# Reshaping a nanobody against an archaeal sulfur carrier

The target was the sulfur carrier subunit of molybdopterin synthase from an unclassified Candidatus Bathyarchaeota archaeon: MSKIKIKLLGTLKWAAGKEQQEIEAPESINVGELLESLAVNSSRMKSILGKNIIANSRPNMIILINEVEIGLLEGLNTDLLDGDTLTLIPTAHGG

The starting binder was a 118-residue nanobody: QVQLVESGGGLVQPGGSLRLSCAASGFSISGVSMNWYRQVPGQGLEWVTSISPYGTEKYADSVKGRFTVSRDNPKSTVSLQMNSLKPEDTGVYYCMAFSEDDDEFLHWGQGTQVTVSS

Computed backbone of the complex, before any changes:
């Protein structure tokens, strides 16, 4: 099991009802799998995350692991390791 | 304080059956979506089945007709009955809880190993 801190900002914070949570997750879970698990279980999260997360479409958000955007890593295939912080920031549109 | 603990895994021959259990503590499952996932070493995490707070069941195509998910809210348990097991069903099975309205929205169990082999 890996300890991962999830930080949810903007509309994701509102949808989840909480700013952040530390979870214990299966080892080798990657970003795409974690986001998919949220989207499968919540229509609010699915709406915010978009329908094409797994089809390698860019979601309407910035995704950071330890303050590094996943585009500089392995994208949605980037593994989440013990002690990682995953930050999800919805892409702002005016206001 | 919140925990999910899976049990009932083991070694079984193809065509056999197993019943997994997921015991929840530190929260009530009565308003919570409960899920089973599985992972084969070297492969990704695969969704297996879900059961909504209202009892609605969903299944992956690969397990439909063979697996049955159920919940017992008074006992804070979720069960997965697995029949007609195939070698492809081998993996670590994780229970997962999701709630939109709780302070903590996502919890994973530690997993139980299921091995289907002759």
């Amino acid at each position: 099991m890996s300890k991962i801190k999830i930080k949810l900002l903007g509309t994701l914070k509102w949808a989840a009802g909480k700013e952040q949570q530390e979870i214990e997750a299966p080892e080798s879970i990657n970003v795409g799998e974690l986001l998919e698990s949220l989207a499968v279980n919540s229509s609010r999260m699915k709406s915010i995350l978009g329908k094409n997360i797994i089809a390698n479409s860019r979601p309407n958000m910035i995704i950071l692991i330890n303050e590094v955007e996943i585009g500089l890593l392995e994208g949605l295939n980037t593994d989440l390791l013990d002690g990682d912080t995953l930050t999800l920031i919805p892409t702002a549109h005016g206001g | 304080q919140v925990q999910l603990v899976e049990s009932g895994g083991g070694l079984v021959q193809p065509g056999g059956s197993l019943r997994l259990s997921c015991a929840a503590s530190g929260f009530s499952i009565s308003g919570v979506s409960m899920n089973w996932y599985r992972q084969v070493p070297g492969q990704g995490l695969e969704w297996v089945t879900s059961i909504s707070p209202y009892g609605t069941e969903k299944y992956a195509d690969s397990v439909k007709g063979r697996f049955t998910v159920s919940r017992d809210n008074p006992k804070s348990t979720v069960s997965l009955q697995m029949n007609s097991l195939k070698p492809e069903d081998t993996g670590v099975y994780y229970c997962m809880a999701f709630s939109e309205d709780d302070d903590e929205f996502l919890h994973w169990g530690q997993g139980t190993q299921v091995t289907v082999s002759s």

In the starting model, the binder's framework lay against the target's loop from Pro26 to Ile29. Its third complementarity-determining region, CDR3, covered target Gln21, Ile23 and the helical residues Ser37 and Leu38, and reached Asn41 and Ser42 just beyond. Numbering is sequential along each chain rather than following an antibody scheme.

All structures and effects on binding described here were computed, not measured. In each trial, a script made substitutions in the best design so far, called the baseline.

## Around target Asn41 and Ser42

Trial 1 combined Ser33→Asp, Asn35→Tyr and Glu100→Ser, giving a far worse predicted binder. Binder Asn35 had hydrogen-bonded to target Asn41, which Ser33 grazed, and binder Glu100 had hydrogen-bonded to target Ser42. The variant could not be placed reliably on the target. Disrupting those polar pairings is a plausible cause, though no single substitution can be blamed.

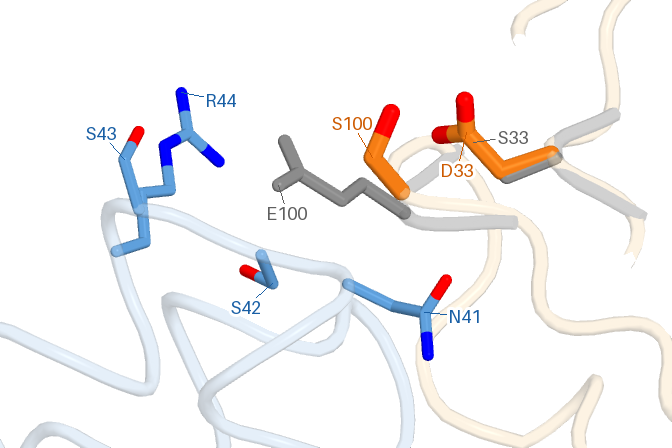
Glu100→Ser and Ser33→Asp laid onto the baseline pose near target Asn41, Ser42 and Arg44, with old side chains gray, new ones orange and target residues blue. Dashes in these pictures mark polar contacts in a single prediction; the text counts only contacts that most of the models share.

Trial 2 made Ser50→Glu, Phe98→Leu and Phe105→Tyr, and the computed consequence was a large loss in binding. Binder Phe98 had rested on target Leu38, Asn41 and Ser42, and binder Phe105 on target Leu8, Ala16, Gln21 and Leu38. No dependable complex emerged. An added hydroxyl may have suited the leucines poorly, as might a charge at binder position 50, beside target Asn41.

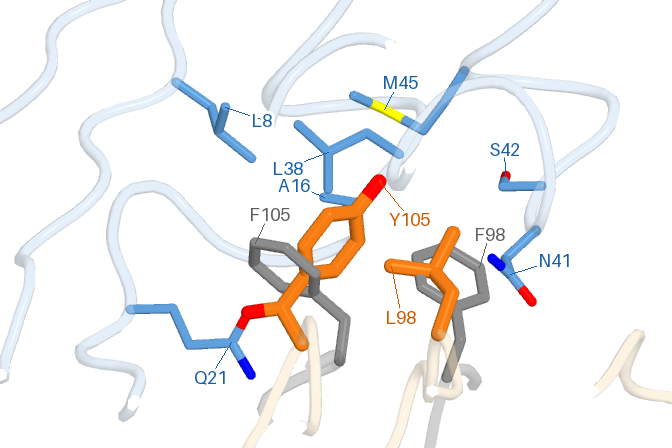
Phe105→Tyr and Phe98→Leu, with target Leu8, Gln21, Leu38 and Asn41.

In trial 3, Phe98→Ile and Asp102→Gly were predicted to be favorable, and both entered the baseline. Binder Ile98 kept target Leu38 and Asn41 but let go of Ser42. Binder position 102 went from brushing target Ala16 to brushing Trp14, Leu38, Ser42 and Met45.

Neighboring contacts shifted too. The hydrogen bond to target Ser42 passed from binder Glu100 to the backbone of Asp101, and the backbone of binder Asp103 switched from target Lys18 to Ala15. Glycine's flexibility may have let CDR3 settle differently, although its effect was not isolated.

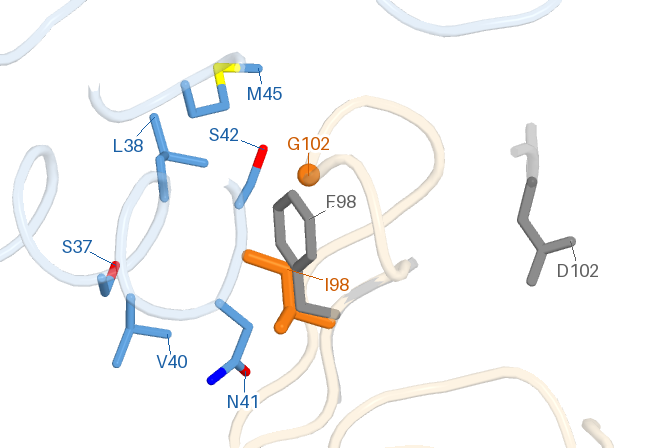
Phe98→Ile and Asp102→Gly, with target Leu38, Asn41, Ser42 and Met45.

With Asn35→Thr, Glu100→Leu and Asp101→Ser, the nanobody in trial 4 was expected to bind far worse. Its position on the target became uncertain. Threonine branches close to the backbone and may not have reached target Asn41 as Asn35 had. The other substitutions could have unsettled the backbone bond from binder Asp101 to target Ser42.

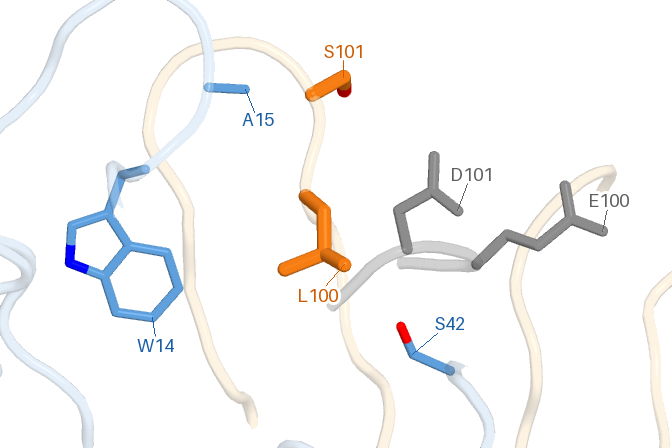
Glu100→Leu and Asp101→Ser laid onto the baseline pose, with target Trp14, Ala15 and Ser42.

Introducing Asn35→Phe and Glu100→His in trial 5 sharply lowered predicted affinity and left no trustworthy pose. Binder Glu100 had only skimmed target Asn41 and Ser42, so suspicion fell more on position 35, where a phenyl ring cannot reproduce an amide's hydrogen bond.

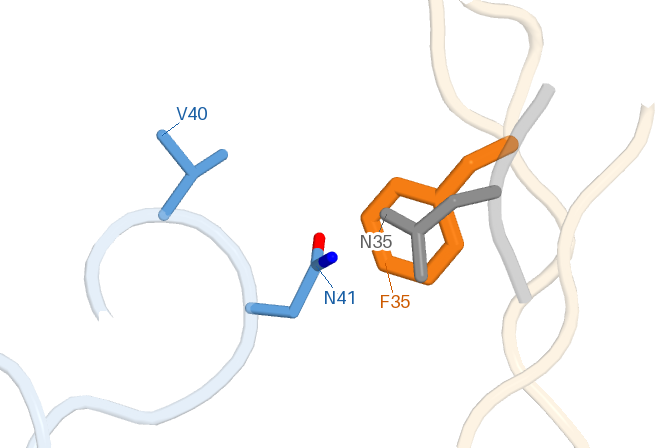
Asn35→Phe, with target Val40 and Asn41.

Trial 6 paired Ser50→Thr with Asp103→Glu and produced a much poorer binder in the model. In the baseline, binder Ser50 hydrogen-bonded to target Asn41, whereas threonine hardly met it. Binder position 103 lost its backbone bond to target Ala15, and binder Trp47 came off target Val40. A new contact between binder Leu45 and target Pro26 apparently did not compensate. Even conservative substitutions can disturb the geometry that hydrogen bonds require.

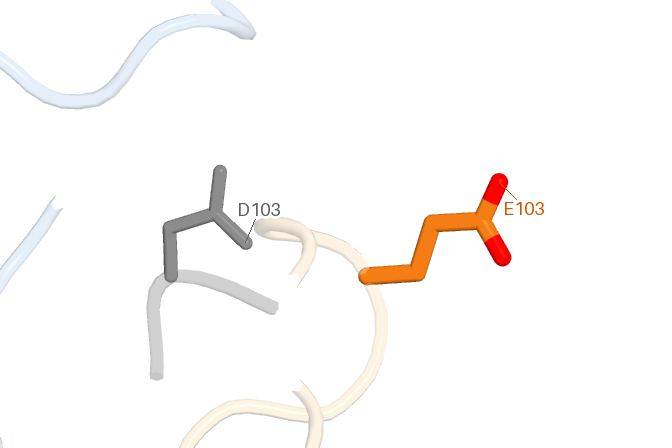
Asp103→Glu, with the old binder laid onto the new pose and no target residue near enough to draw.

For Met96→Phe, Ile98→Leu and Glu100→Asp in trial 7, the prediction was a steep loss in binding. Binder Met96 had sat against target Ser37, and binder Ile98 against target Leu38 and Asn41. A rigid ring or a shifted branch might fit that surface badly, but there was no credible complex in which to check.

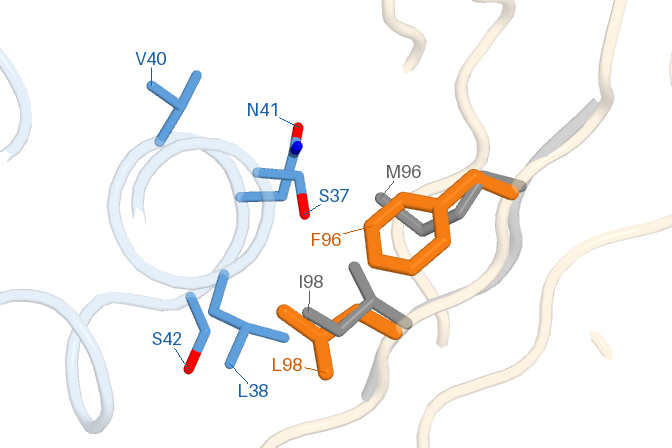
Ile98→Leu and Met96→Phe, with target Ser37, Leu38 and Asn41.

Asn35→Ser and Ser50→Thr, in trial 8, were computed to be strongly unfavorable. Both original binder residues had hydrogen-bonded to target Asn41, and the variant found no convincing placement. Since both replacements were polar, polarity alone was probably not enough here, and reach and orientation mattered too.

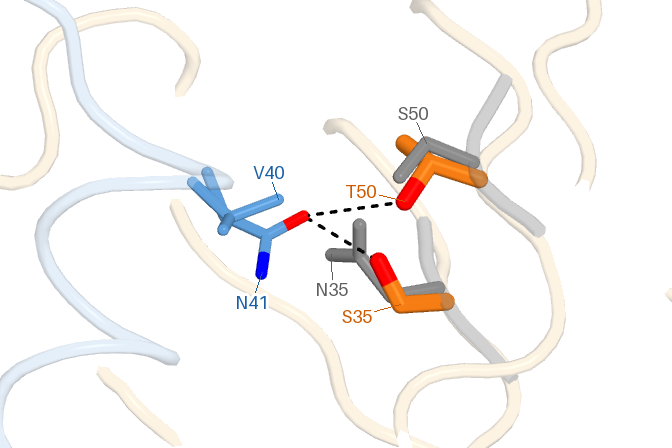
Asn35→Ser and Ser50→Thr, with target Val40 and Asn41.

Given Asn35→Thr and Glu100→His in trial 9, the nanobody was predicted to bind much more weakly. The pose was again unresolved. Each substitution had appeared before with different partners, and the simplest reading remained that target Asn41 needed the amide of binder Asn35.

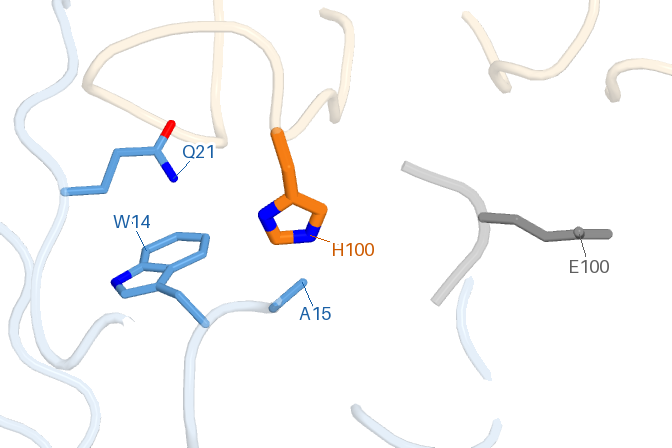
Glu100→His laid onto the baseline pose, with target Trp14, Ala15 and Gln21.

## CDR3 and the target's Trp14 loop

Introducing Gly102→Ile and Phe105→Met in trial 10 greatly reduced modelled affinity. Both binder residues had made only light contact in the baseline, with Phe105 by now just grazing target Trp14 and Gln21. Those contacts explained little, and the variant had no reliable pose. Perhaps isoleucine could not adopt a backbone shape that glycine allowed.

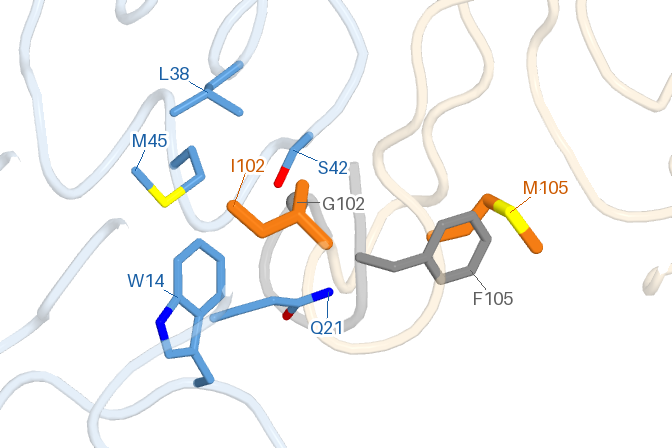
Gly102→Ile and Phe105→Met, with target Trp14, Gln21, Leu38 and Met45.

Trial 11 combined Glu100→Asp and Glu104→Ile, giving a better predicted binder that became the baseline. Binder Glu104 had touched target Ala15 and made a backbone bond to Gln21. Ile104 instead nestled against target Leu8, Trp14 and Met45, while its backbone hydrogen-bonded to those of target Lys13 and Ala15. That greasy patch plausibly preferred a hydrocarbon to a carboxylate, which is costly to remove from water.

The binder's shorter Asp100 also settled against target Ser42, so the credit may be shared. Binder Asp101 and Asp103 gave up their backbone bonds, though Asp103 now leaned on target Ala15.

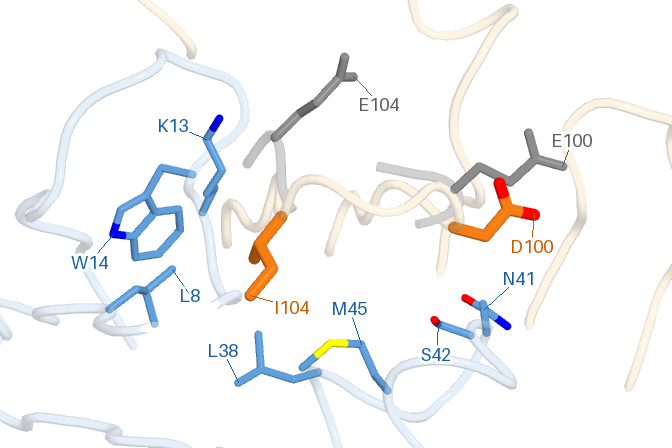
Glu104→Ile and Glu100→Asp, with target Leu8, Lys13, Trp14, Ser42 and Met45.

Trial 12 made Asp103→Ile and His107→Phe, with a large computed loss in binding. Binder position 103 left target Ala15 for Leu8 and Met45, and binder Ile104 lost target Trp14. The adjacent isoleucines may have competed for one patch. Binder position 107 merely traded a faint contact with target Gln21 for one with Glu24.

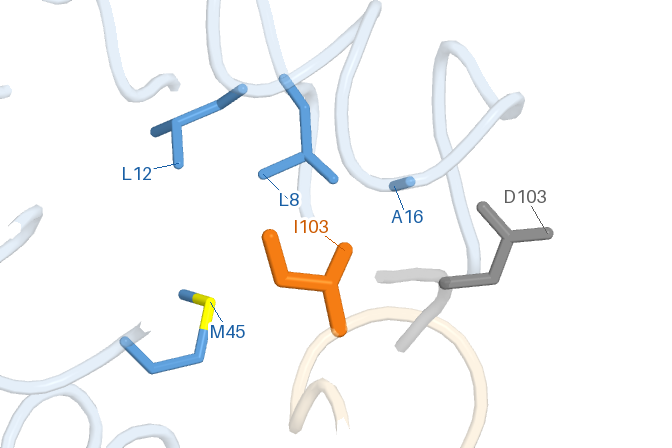
Asp103→Ile, with the old binder laid onto the new pose near target Leu8, Leu12, Ala16 and Met45.

In trial 13, Ser33→Tyr, Ser99→Ala and Asp103→Glu were favorable in the prediction, and all were carried forward. The binder's longer Glu103 kept target Ala15, reached Lys13 and hydrogen-bonded to the backbone of Ala16. Binder Asp100 gained a salt bridge to target Arg44. Binder Tyr33 lay against target Asn41 as serine had, and position 99 still had no lasting contact.

Asp103→Glu had also been part of the loss in trial 6. Either Ser50→Thr was responsible there, or glutamate's value depended on the surrounding residues.

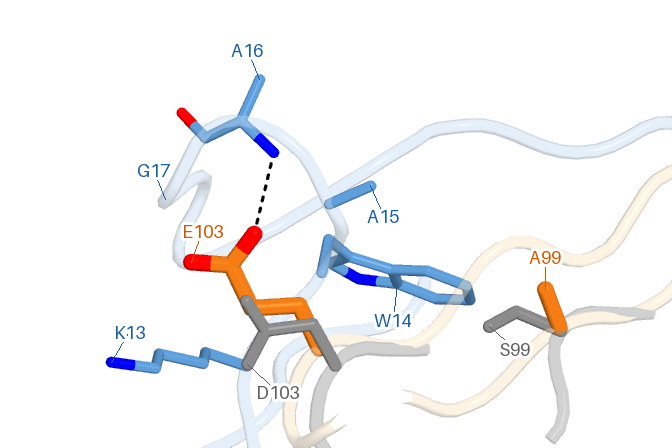
Asp103→Glu and Ser99→Ala, with the target loop from Lys13 to Gly17.

With Tyr33→His, Glu103→Asp and Ile104→Glu, the nanobody in trial 14 was expected to bind far worse. Binder Glu104 touched target Ala15 but lacked isoleucine's backbone bonds and its hold on Trp14 and Met45. Binder Asp103 moved to target Trp14 and Arg44, forming a salt bridge with the latter, while binder Asp100 lost target Ser42. Binder His33 still met target Asn41, which pointed to CDR3, where the new charge pair seemed a poor trade for the lost contacts.

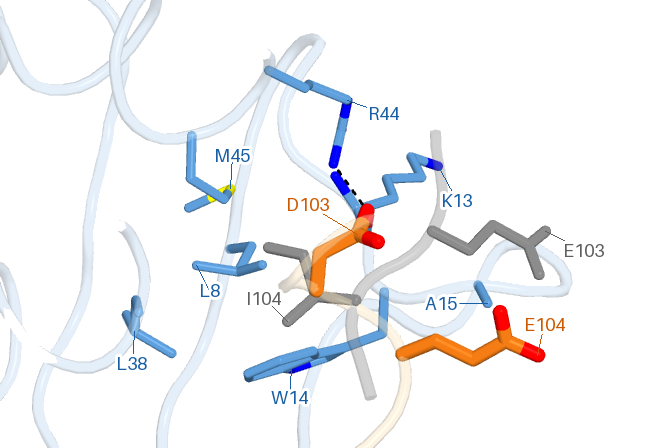
Ile104→Glu and Glu103→Asp, with target Lys13, Trp14, Ala15, Arg44 and Met45.

## Along the target's Leu38 helix

Introducing Tyr33→Ile, Ser52→Asp and Ile98→Phe in trial 15 lowered predicted affinity. Binder Ile33 stayed on target Asn41, position 52 made no steady contact either way, and binder Phe98 added target Ser42 to Leu38 and Asn41. The cost may have been indirect: binder Ser50 lost its hydrogen bond to target Asn41, and binder Trp108 came away from target Ser37.

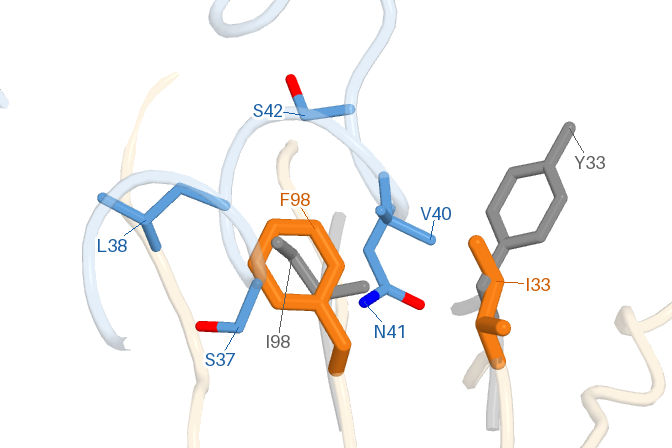
Ile98→Phe and Tyr33→Ile, with target Ser37, Leu38, Asn41 and Ser42.

Trial 16 paired Ile98→Phe with Phe105→Leu and brought little change in predicted binding, so the baseline stood. Binder Phe98 again reached target Ser42, while position 105 lost a glancing contact with target Ala15. Phenylalanine thus seemed acceptable at 98, which argued against blaming it alone for trial 15.

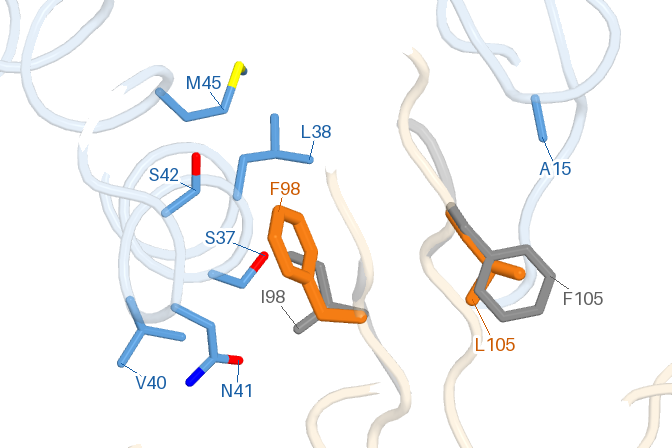
Ile98→Phe and Phe105→Leu, with target Ala15, Leu38, Asn41 and Ser42.

Trial 17 made Tyr33→Phe, Ile104→Leu and Leu106→Phe, with essentially no computed difference, and they were not kept. Binder Phe33 and Leu104 preserved their predecessors' contacts. Binder Phe106 spread beyond target Leu38 to Trp14, Ile23, Leu34 and Ser37, and binder Tyr37 and Glu103 picked up target Ser37 and Trp14, respectively. Why this broader contact brought no gain was unclear.

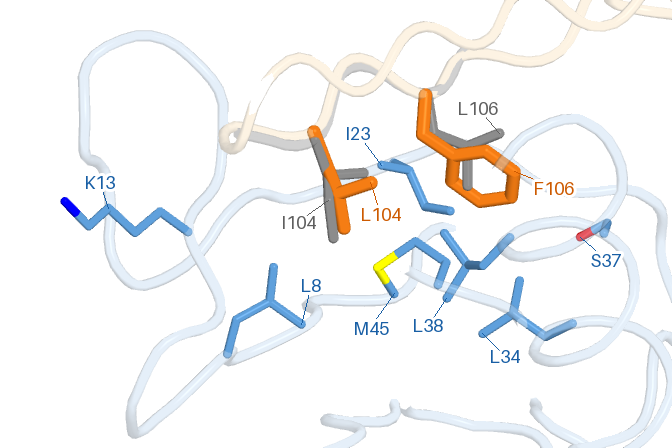
Ile104→Leu and Leu106→Phe, with target Lys13, Ile23, Leu34, Leu38 and Met45.

## The whole interface

The best design was the one from trial 13, predicted to bind far better than the start. It carried Ser33→Tyr, Phe98→Ile, Ser99→Ala, Glu100→Asp, Asp102→Gly, Asp103→Glu and Glu104→Ile, and its interface was modelled with confidence.

Its sequence was: QVQLVESGGGLVQPGGSLRLSCAASGFSISGVYMNWYRQVPGQGLEWVTSISPYGTEKYADSVKGRFTVSRDNPKSTVSLQMNSLKPEDTGVYYCMAIADDGEIFLHWGQGTQVTVSS

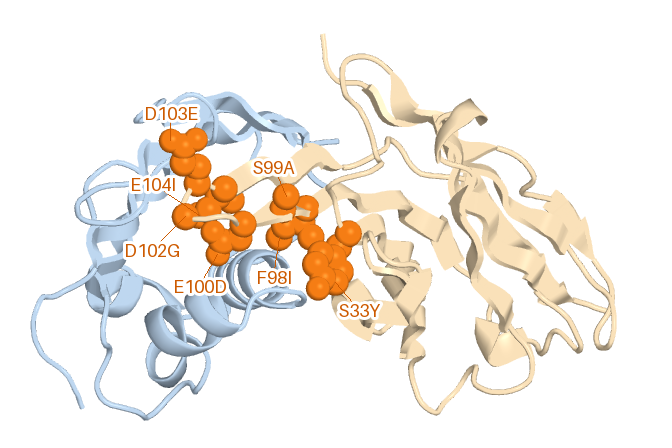
The final complex, with the target pale blue, the binder pale orange and side chains that differ from the start as orange spheres.

Because substitutions always came in groups, the preference at any one position is an inference. Around target Asn41, the predictions favored precise hydrogen bonding from binder Asn35 and Ser50. In CDR3, they favored an aliphatic residue at 104, isoleucine or leucine, against target Trp14 and Met45, with its backbone paired to target Lys13 and Ala15. Acidic residues suited the edges, with binder Asp100 at target Ser42 and Arg44 and binder Glu103 along the target's Lys13 to Ala16 stretch. Gly102 between them may have helped the loop turn.

Target Leu38 accepted hydrophobic cover from isoleucine or phenylalanine at binder position 98, and leucine or phenylalanine at 106. Tyrosine or phenylalanine served at 33. The binder's framework residues Gln39, Leu45, Tyr94 and Trp108 held the region around target Pro26, and Trp47 met target Val40, though none was varied.

The predictions argued against replacing binder Asn35 or Ser50, even conservatively, and against a charge at 104, a competing hydrophobic side chain at 103 and, more tentatively, bulk at 102.